Scientist: The target is the Activator of Hsp90 ATPase homologue 1/2-like C-terminal domain-containing protein from Alphaproteobacteria: MSDLQLKRVFPVSPEKLFAWVTTPDKLLKWWGPEGVHIPEHNLNLSRTGPWYSIMQNRDGQRFHVSGQVTHVDGPISVGFTWAWHDEVGTRGAESHVTFTIAATEDGAMLLIDHRDLDGSDTAARHEQGWTSTLRKLEAQLAELT

The starting minibinder is: MDYEGLSPEEREKFERLRRLARELRRRSEGLPEDTRRMIRELEAAIDRAPGSPEALREAGRAANLLVFFGEEEDEAIRRILAEIFRELRRR

Modelled complex:
Amino acid sequence: MSDLQLKRVFPVSPEKLFAWVTTPDKLLKWWGPEGVHIPEHNLNLSRTGPWYSIMQNRDGQRFHVSGQVTHVDGPISVGFTWAWHDEVGTRGAESHVTFTIAATEDGAMLLIDHRDLDGSDTAARHEQGWTSTLRKLEAQLAELT
Amino acid sequence: MDYEGLSPEEREKFERLRRLARELRRRSEGLPEDTRRMIRELEAAIDRAPGSPEALREAGRAANLLVFFGEEEDEAIRRILAEIFRELRRR
Repeated sequence: MSDLQLKRVFPVSPEKLFAWVTTPDKLLKWWGPEGVHIPEHNLNLSRTGPWYSIMQNRDGQRFHVSGQVTHVDGPISVGFTWAWHDEVGTRGAESHVTFTIAATEDGAMLLIDHRDLDGSDTAARHEQGWTSTLRKLEAQLAELT
Repeated sequence: MDYEGLSPEEREKFERLRRLARELRRRSEGLPEDTRRMIRELEAAIDRAPGSPEALREAGRAANLLVFFGEEEDEAIRRILAEIFRELRRR
């Protein structure tokens, strides 16, 4: 099992950042790496329970990921499980994501902690994906200033 | 691994998959070690996939990660991955 961590600071309050990483209408503006859109989903990380998204790349290929929101402690943290589905719909190995928010001098810091990934090469891939995804969130929140 | 009990079409599918996986590995020399290891795992799963539903699913998972997270790879690598992904999903 392998883990990854990413940190990014945003020029918004902890409460605003928490809303942007948990509520459906805000999540959809940045969820998924650059070049991906979300044709189907029930994303909501603001309450415990199931979630899923279908991510579609530029070539039209679809990727199904799903999980359970396991805790919500706004505006500090939210945790959820993560697993990809295969081509016949079978849900694969489960991993665990925690978003943690801390106040900074001029905004808020987001820590993404993604644990229990199936090996260091899988972790490196997900780190690349989160890095690309966070560039979209950075762009969204820069518009607010 | 033997292709015993496979139709001619199934044999051609797995032979094509093995050729694609080998070519992908040859082109992966400049990639990060974690990516190279995943490509080797994909090749190994493809080699075991005839007669093994578990190995076929392993190949599918590896291909899923490589294709989804491979948007930044060069064009040749992306094309080979897309072909492998498509072949694994065909009946």

Colleague: All structures and binding changes here are computational predictions, not observations.

Scientist: The first trial is R89A. The binder's Arg89 rests against the target's Glu87. What happens?

Colleague: It is predicted to diminish binding, so the starting design remains the incumbent. No reliable pose emerges; this design may depend on arginine's reach toward Glu87.

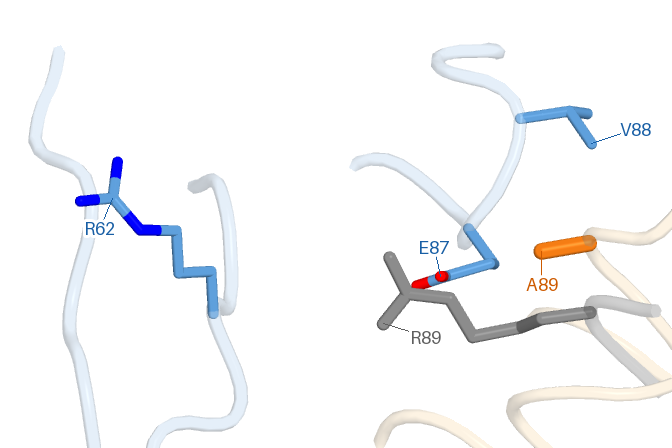
R89A near the target's Arg62, Glu87 and Val88, with the old side chain gray, the new one orange and target residues blue. Dashes in these pictures mark polar contacts in a single prediction; the text counts only contacts that most of the models share.

Scientist: What about N64W? Asn64 only grazes the target's Phe63 and Trp84.

Colleague: Predicted binding is about the same. Tryptophan packs against both rings, but the binder's Arg37 loses the target's Asp121, perhaps offsetting the gain.

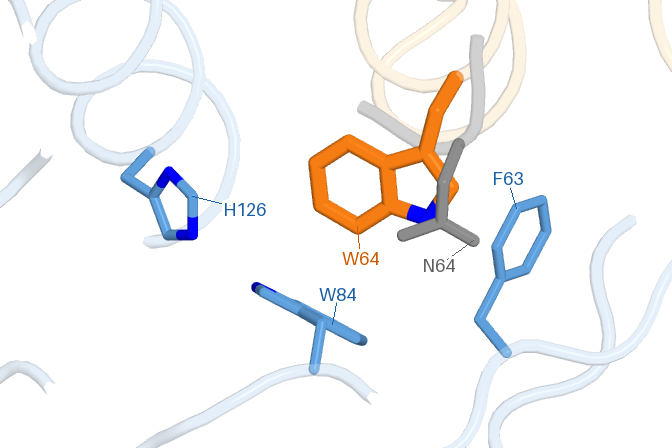
N64W beside the target's Phe63, Trp84 and His126.

Scientist: And E41K? Glu41, in helix 2, lies close to the target's similarly charged Asp121.

Colleague: That is predicted to boost binding and becomes the incumbent. Lys41 forms a salt bridge with Asp121, probably turning repulsion into attraction.

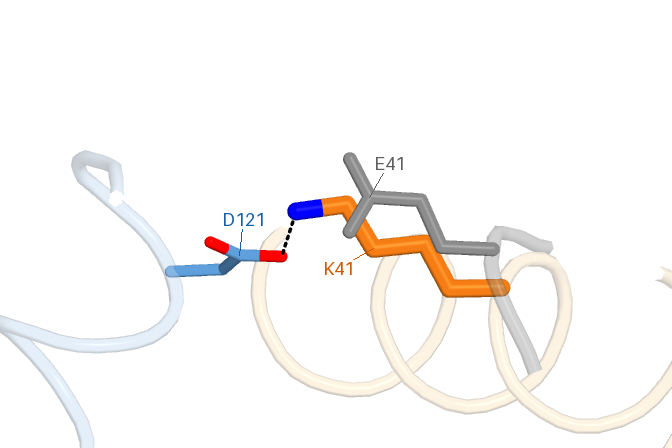
E41K with the target's Asp121.

Scientist: Next is R57H, where Arg57 leans on the target's Asp86.

Colleague: The prediction hardly moves, so arginine stays. Histidine hydrogen-bonds to Asp86, apparently an even trade.

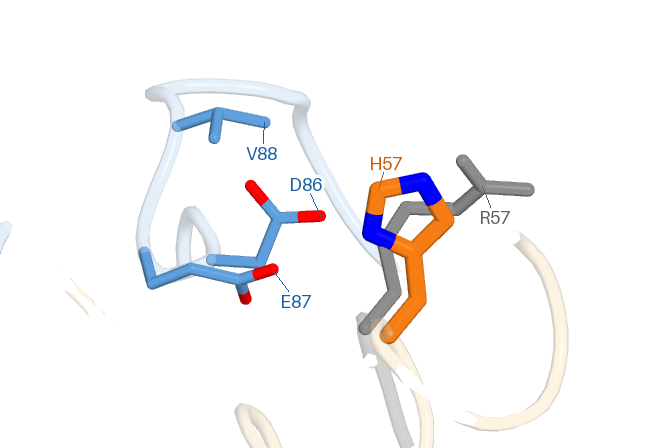
R57H near the target's Asp86, Glu87 and Val88.

Scientist: How does N64L fare? In the incumbent, Asn64 touches the target's Phe63.

Colleague: It comes out ahead in the prediction and is kept. Leu64 packs against both Phe63 and Trp84, although the binder's Leu65 loses Trp84. A medium-sized hydrophobic side chain may fit this aromatic patch better than polar asparagine or bulky tryptophan.

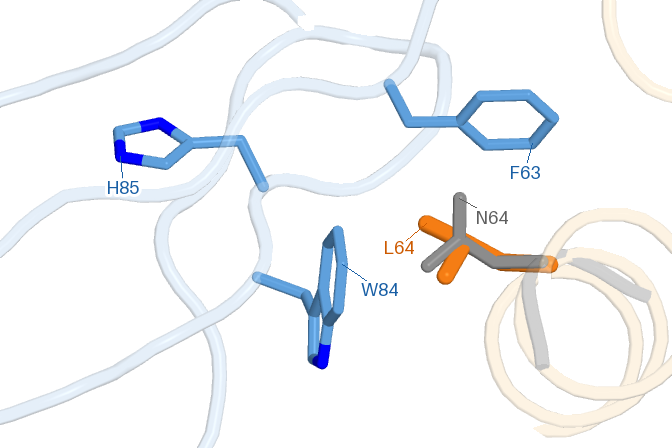
N64L beside the target's Phe63, Trp84 and His85.

Scientist: Then F85W? Phe85, in helix 4, sits against the target's Gln61 and Phe63.

Colleague: Expected binding is essentially unchanged, and the incumbent stands. Tryptophan keeps Phe63 and exchanges Gln61 for Glu87. Gains and losses elsewhere may cancel.

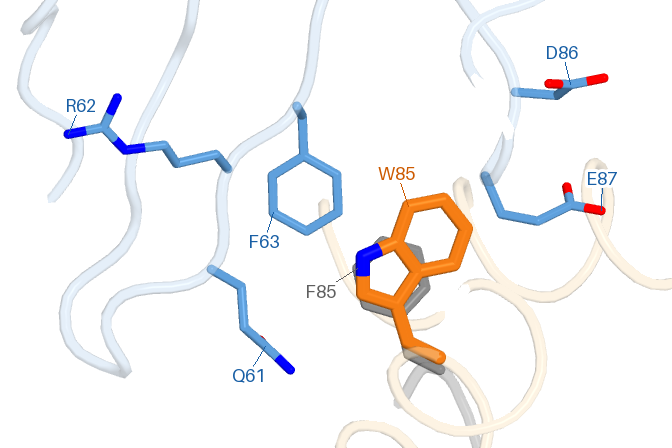
F85W among the target's Gln61, Arg62, Phe63, Asp86 and Glu87.

Scientist: What of D34N? Asp34 touches the target's Asp121 and Ala124.

Colleague: It comes out level in the prediction. Asparagine keeps only Asp121, while the binder's Arg37 gains a salt bridge there. Removing this charge seems to offer little overall.

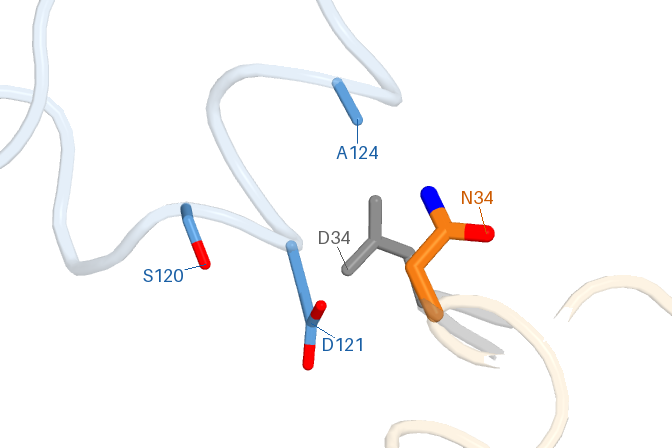
D34N near the target's Ser120, Asp121 and Ala124.

Scientist: And D34A, shortening that same side chain?

Colleague: Again there is no clear predicted change, so Asp34 stays. Alanine still touches the target's Asp121, suggesting this position is tolerant.

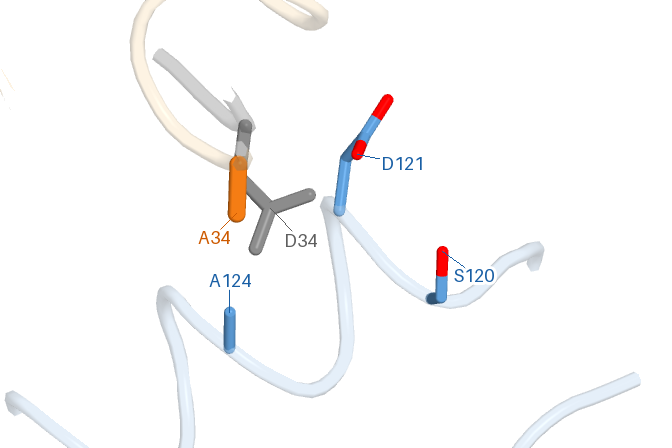
D34A near the target's Ser120, Asp121 and Ala124.

Scientist: Suppose D34N comes with E73L. Glu73, in a loop, just brushes the target's Arg125.

Colleague: The pair is predicted to bind far worse, with no dependable pose. Since D34N alone was neutral, suspicion falls on E73L or the combination. Glu73's faint contact doesn't explain so large a loss.

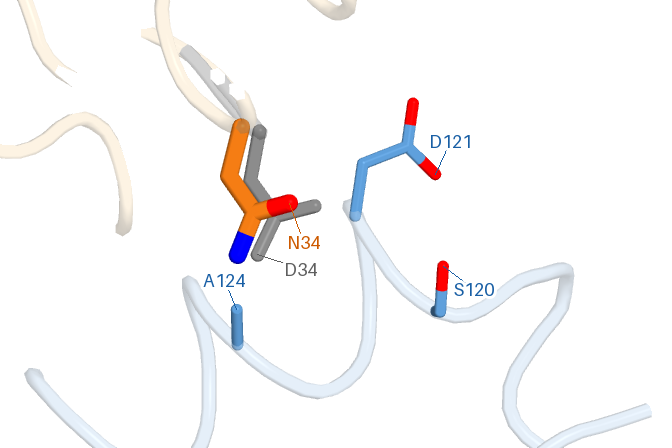
D34N overlaid on the earlier pose, near the target's Ser120, Asp121 and Ala124.

Scientist: How about F85Y, adding a hydroxyl to the ring that meets the target's Gln61 and Phe63?

Colleague: It is expected to be a weaker binder. Tyrosine keeps both contacts, but the binder's Phe68 loses the target's Val36, and its Arg78 loses a salt bridge to Asp59. The hydroxyl may nudge the binder out of position.

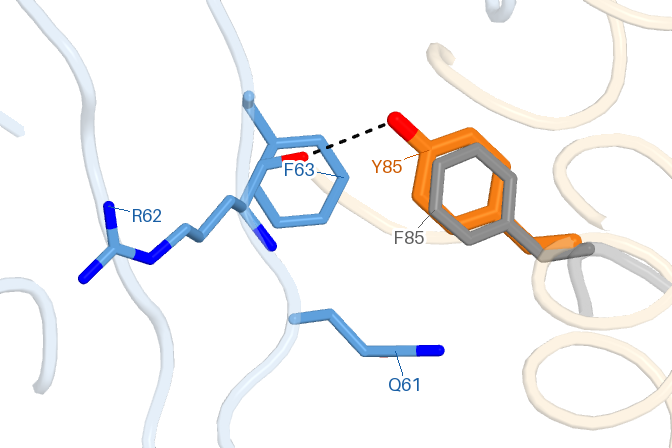
F85Y beside the target's Gln61, Arg62 and Phe63.

Scientist: The next trial joins E71K with F85W. Glu71, in a loop, forms a salt bridge with the target's Arg58, and Phe85 contacts Gln61 and Phe63.

Colleague: This is predicted to bind far better and becomes the incumbent. Trp85 keeps both contacts. Lys71 gives up the bridge and sits near the target's positive Arg135, which doesn't explain the gain. Yet F85W alone was neutral, so E71K appears to matter, perhaps together with it. The benefit may be indirect: the binder's Asp34 and Arg37 gain salt bridges to the target's Arg125 and Asp121, respectively.

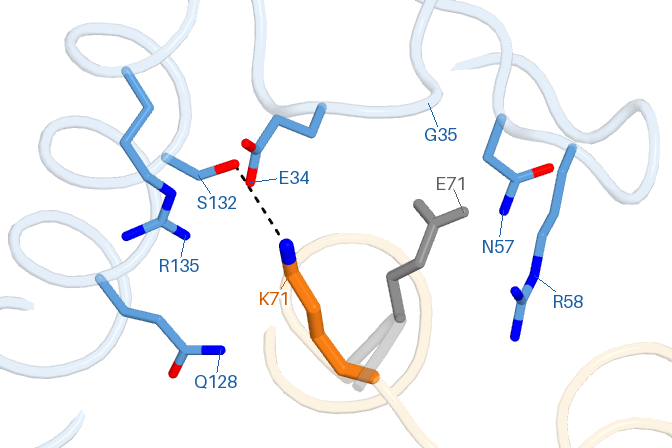
E71K with target residues including Arg58, Gln128 and Arg135.

Scientist: What about A76E with L88V, both in helix 4? Ala76 has no lasting target contact, and Leu88 skims the target's Glu87.

Colleague: They come out behind in the prediction. Neither position changes its contacts, but the binder's Asp34 loses its bridge to Arg125. That may contribute, though neither replacement can be singled out.

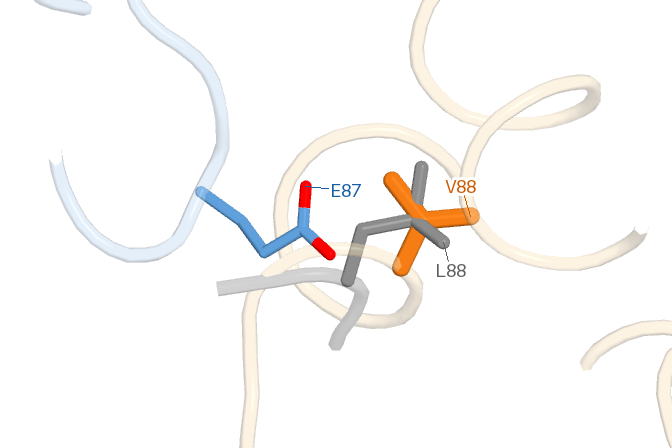
L88V beside the target's Glu87.

Scientist: Now take R26E, R37E, M38L and A62L together. Arg37 forms a salt bridge with the target's Asp121, and Met38 lies against Asp121 and Arg125. Arg26 and Ala62 make no consistent target contact.

Colleague: The set is expected to be a stronger binder, and all four carry forward. Neither new glutamate holds a contact, Leu38 keeps methionine's partners, and Leu62 grazes Asp121. The binder's Arg61 now bridges to Asp121 and hydrogen-bonds to Thr122, possibly more than making up for Arg37. No single replacement can take the credit.

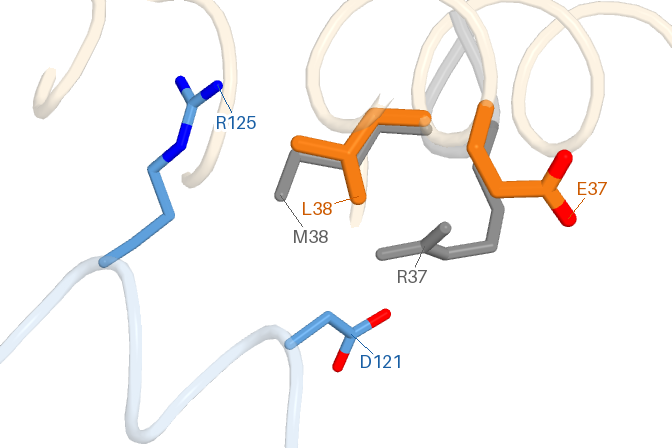
M38L and R37E beside the target's Asp121 and Arg125.

Scientist: And L88V with R89A? Leu88 lightly touches the target's Glu87, while Arg89 packs against it.

Colleague: Together they are predicted to boost binding, giving a new incumbent. Val88 has no steady contact, but Ala89 nestles against the target's Asp86, Glu87 and Val88. The binder's Glu72 gains a backbone hydrogen bond to the target's Arg58, and Glu73 a salt bridge to it. Smaller side chains may let helix 4 settle closer. Each replacement appeared in an earlier losing trial, so context seems to matter.

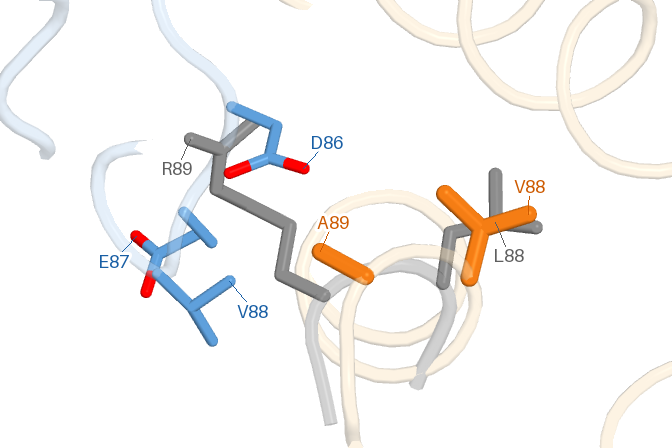
R89A and L88V near the target's Asp86, Glu87 and Val88, with the old binder overlaid on the new pose.

Scientist: What happens with F69N and R78L? Phe69 contacts the target's Trp84, Arg125, His126 and Gly129. Arg78 forms a salt bridge with the target's Asp59, close to its positive Arg58.

Colleague: They are predicted to diminish binding sharply, leaving no trustworthy pose. Asparagine cannot match the ring's hydrophobic surface, and leucine cannot pair with a charge. Either loss could be responsible.

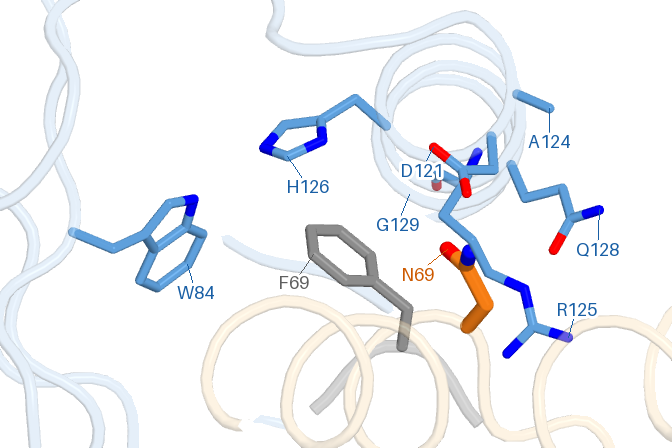
F69N overlaid on the earlier pose, among target residues including Trp84, Arg125, His126 and Gly129.

Scientist: And R61I with L64I? Arg61 engages the target's Asp118 backbone, Asp121 and Thr122, while Leu64 rests on Phe63 and Trp84.

Colleague: That variant comes out far behind in the prediction, without a convincing pose. Isoleucine cannot supply arginine's polar bonds, and its branching near the backbone may suit helix 3 poorly. The two effects can't be separated.

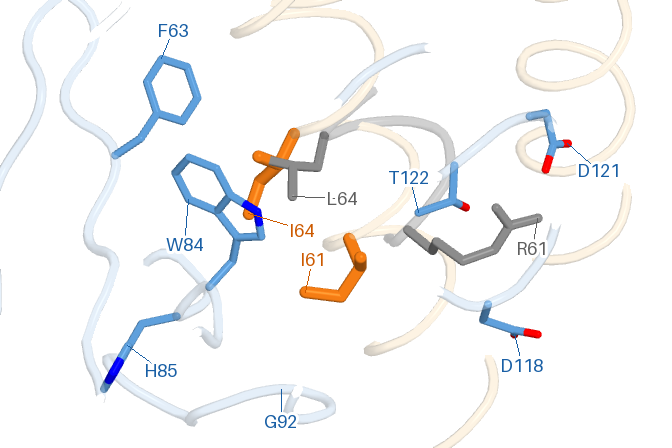
R61I and L64I with target residues including Phe63, Trp84, Asp118, Asp121 and Thr122.

Scientist: What about F68E? Phe68 lies against the target's Pro33, Val36, Met55, Phe63 and Trp84.

Colleague: It is expected to be a much weaker binder, and no pose is well supported. Putting a charge into that hydrophobic pocket in place of a ring is probably very costly.

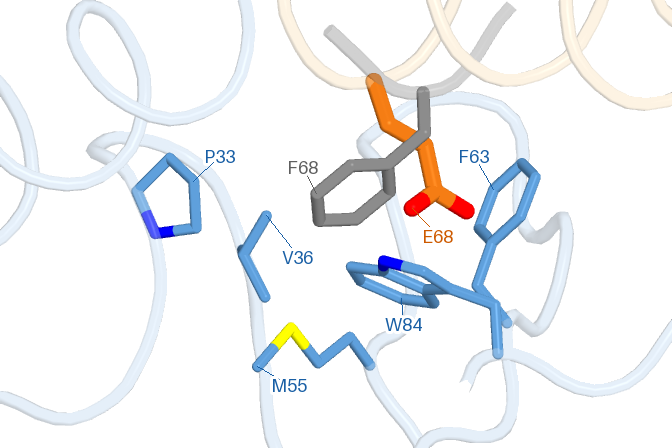
F68E overlaid on the earlier pose, among the target's Pro33, Val36, Met55, Phe63 and Trp84.

Scientist: Which design is best overall?

Colleague: The incumbent carrying R26E, R37E, M38L, E41K, A62L, N64L, E71K, F85W, L88V and R89A, which is predicted to bind far better than the start: MDYEGLSPEEREKFERLRRLARELRERSEGLPEDTRELIRKLEAAIDRAPGSPEALREAGRLALLLVFFGKEEDEAIRRILAEIWREVARR

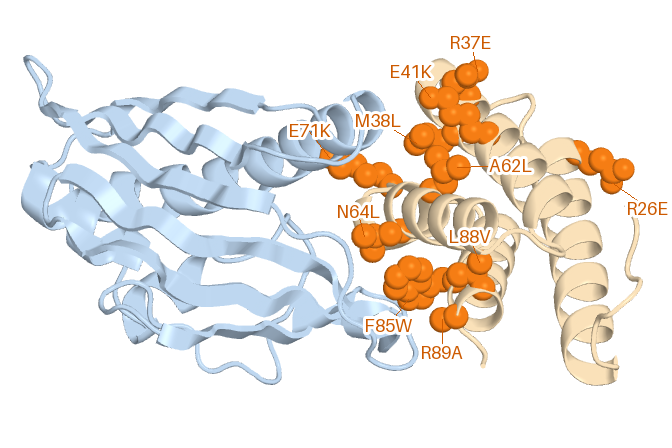
The final complex, with the target pale blue, the binder pale orange and side chains that differ from the start as orange spheres.

Scientist: So what does this target want from a binder?

Colleague: The predictions favor a hydrophobic face on helix 3: Phe68 in the pocket, Leu64 against the target's Phe63 and Trp84, and Phe69 between Trp84 and the helix bearing Arg125. They also favor positive side chains toward the target's Asp121, as at Lys41 and Arg61.

Around that core, the best model pairs the binder's Glu73 and Arg78 with the target's Arg58 and Asp59. It places Trp85 on Phe63 and small residues at binder positions 88 and 89, whose value depends on context. Lys71 is favored alongside Trp85, for unclear reasons.

The predictions argue against an acid at binder position 41 or 68, and against tyrosine at 85. On evidence from paired replacements only, they also caution against making position 69 polar or stripping the charge from 61, 73 or 78.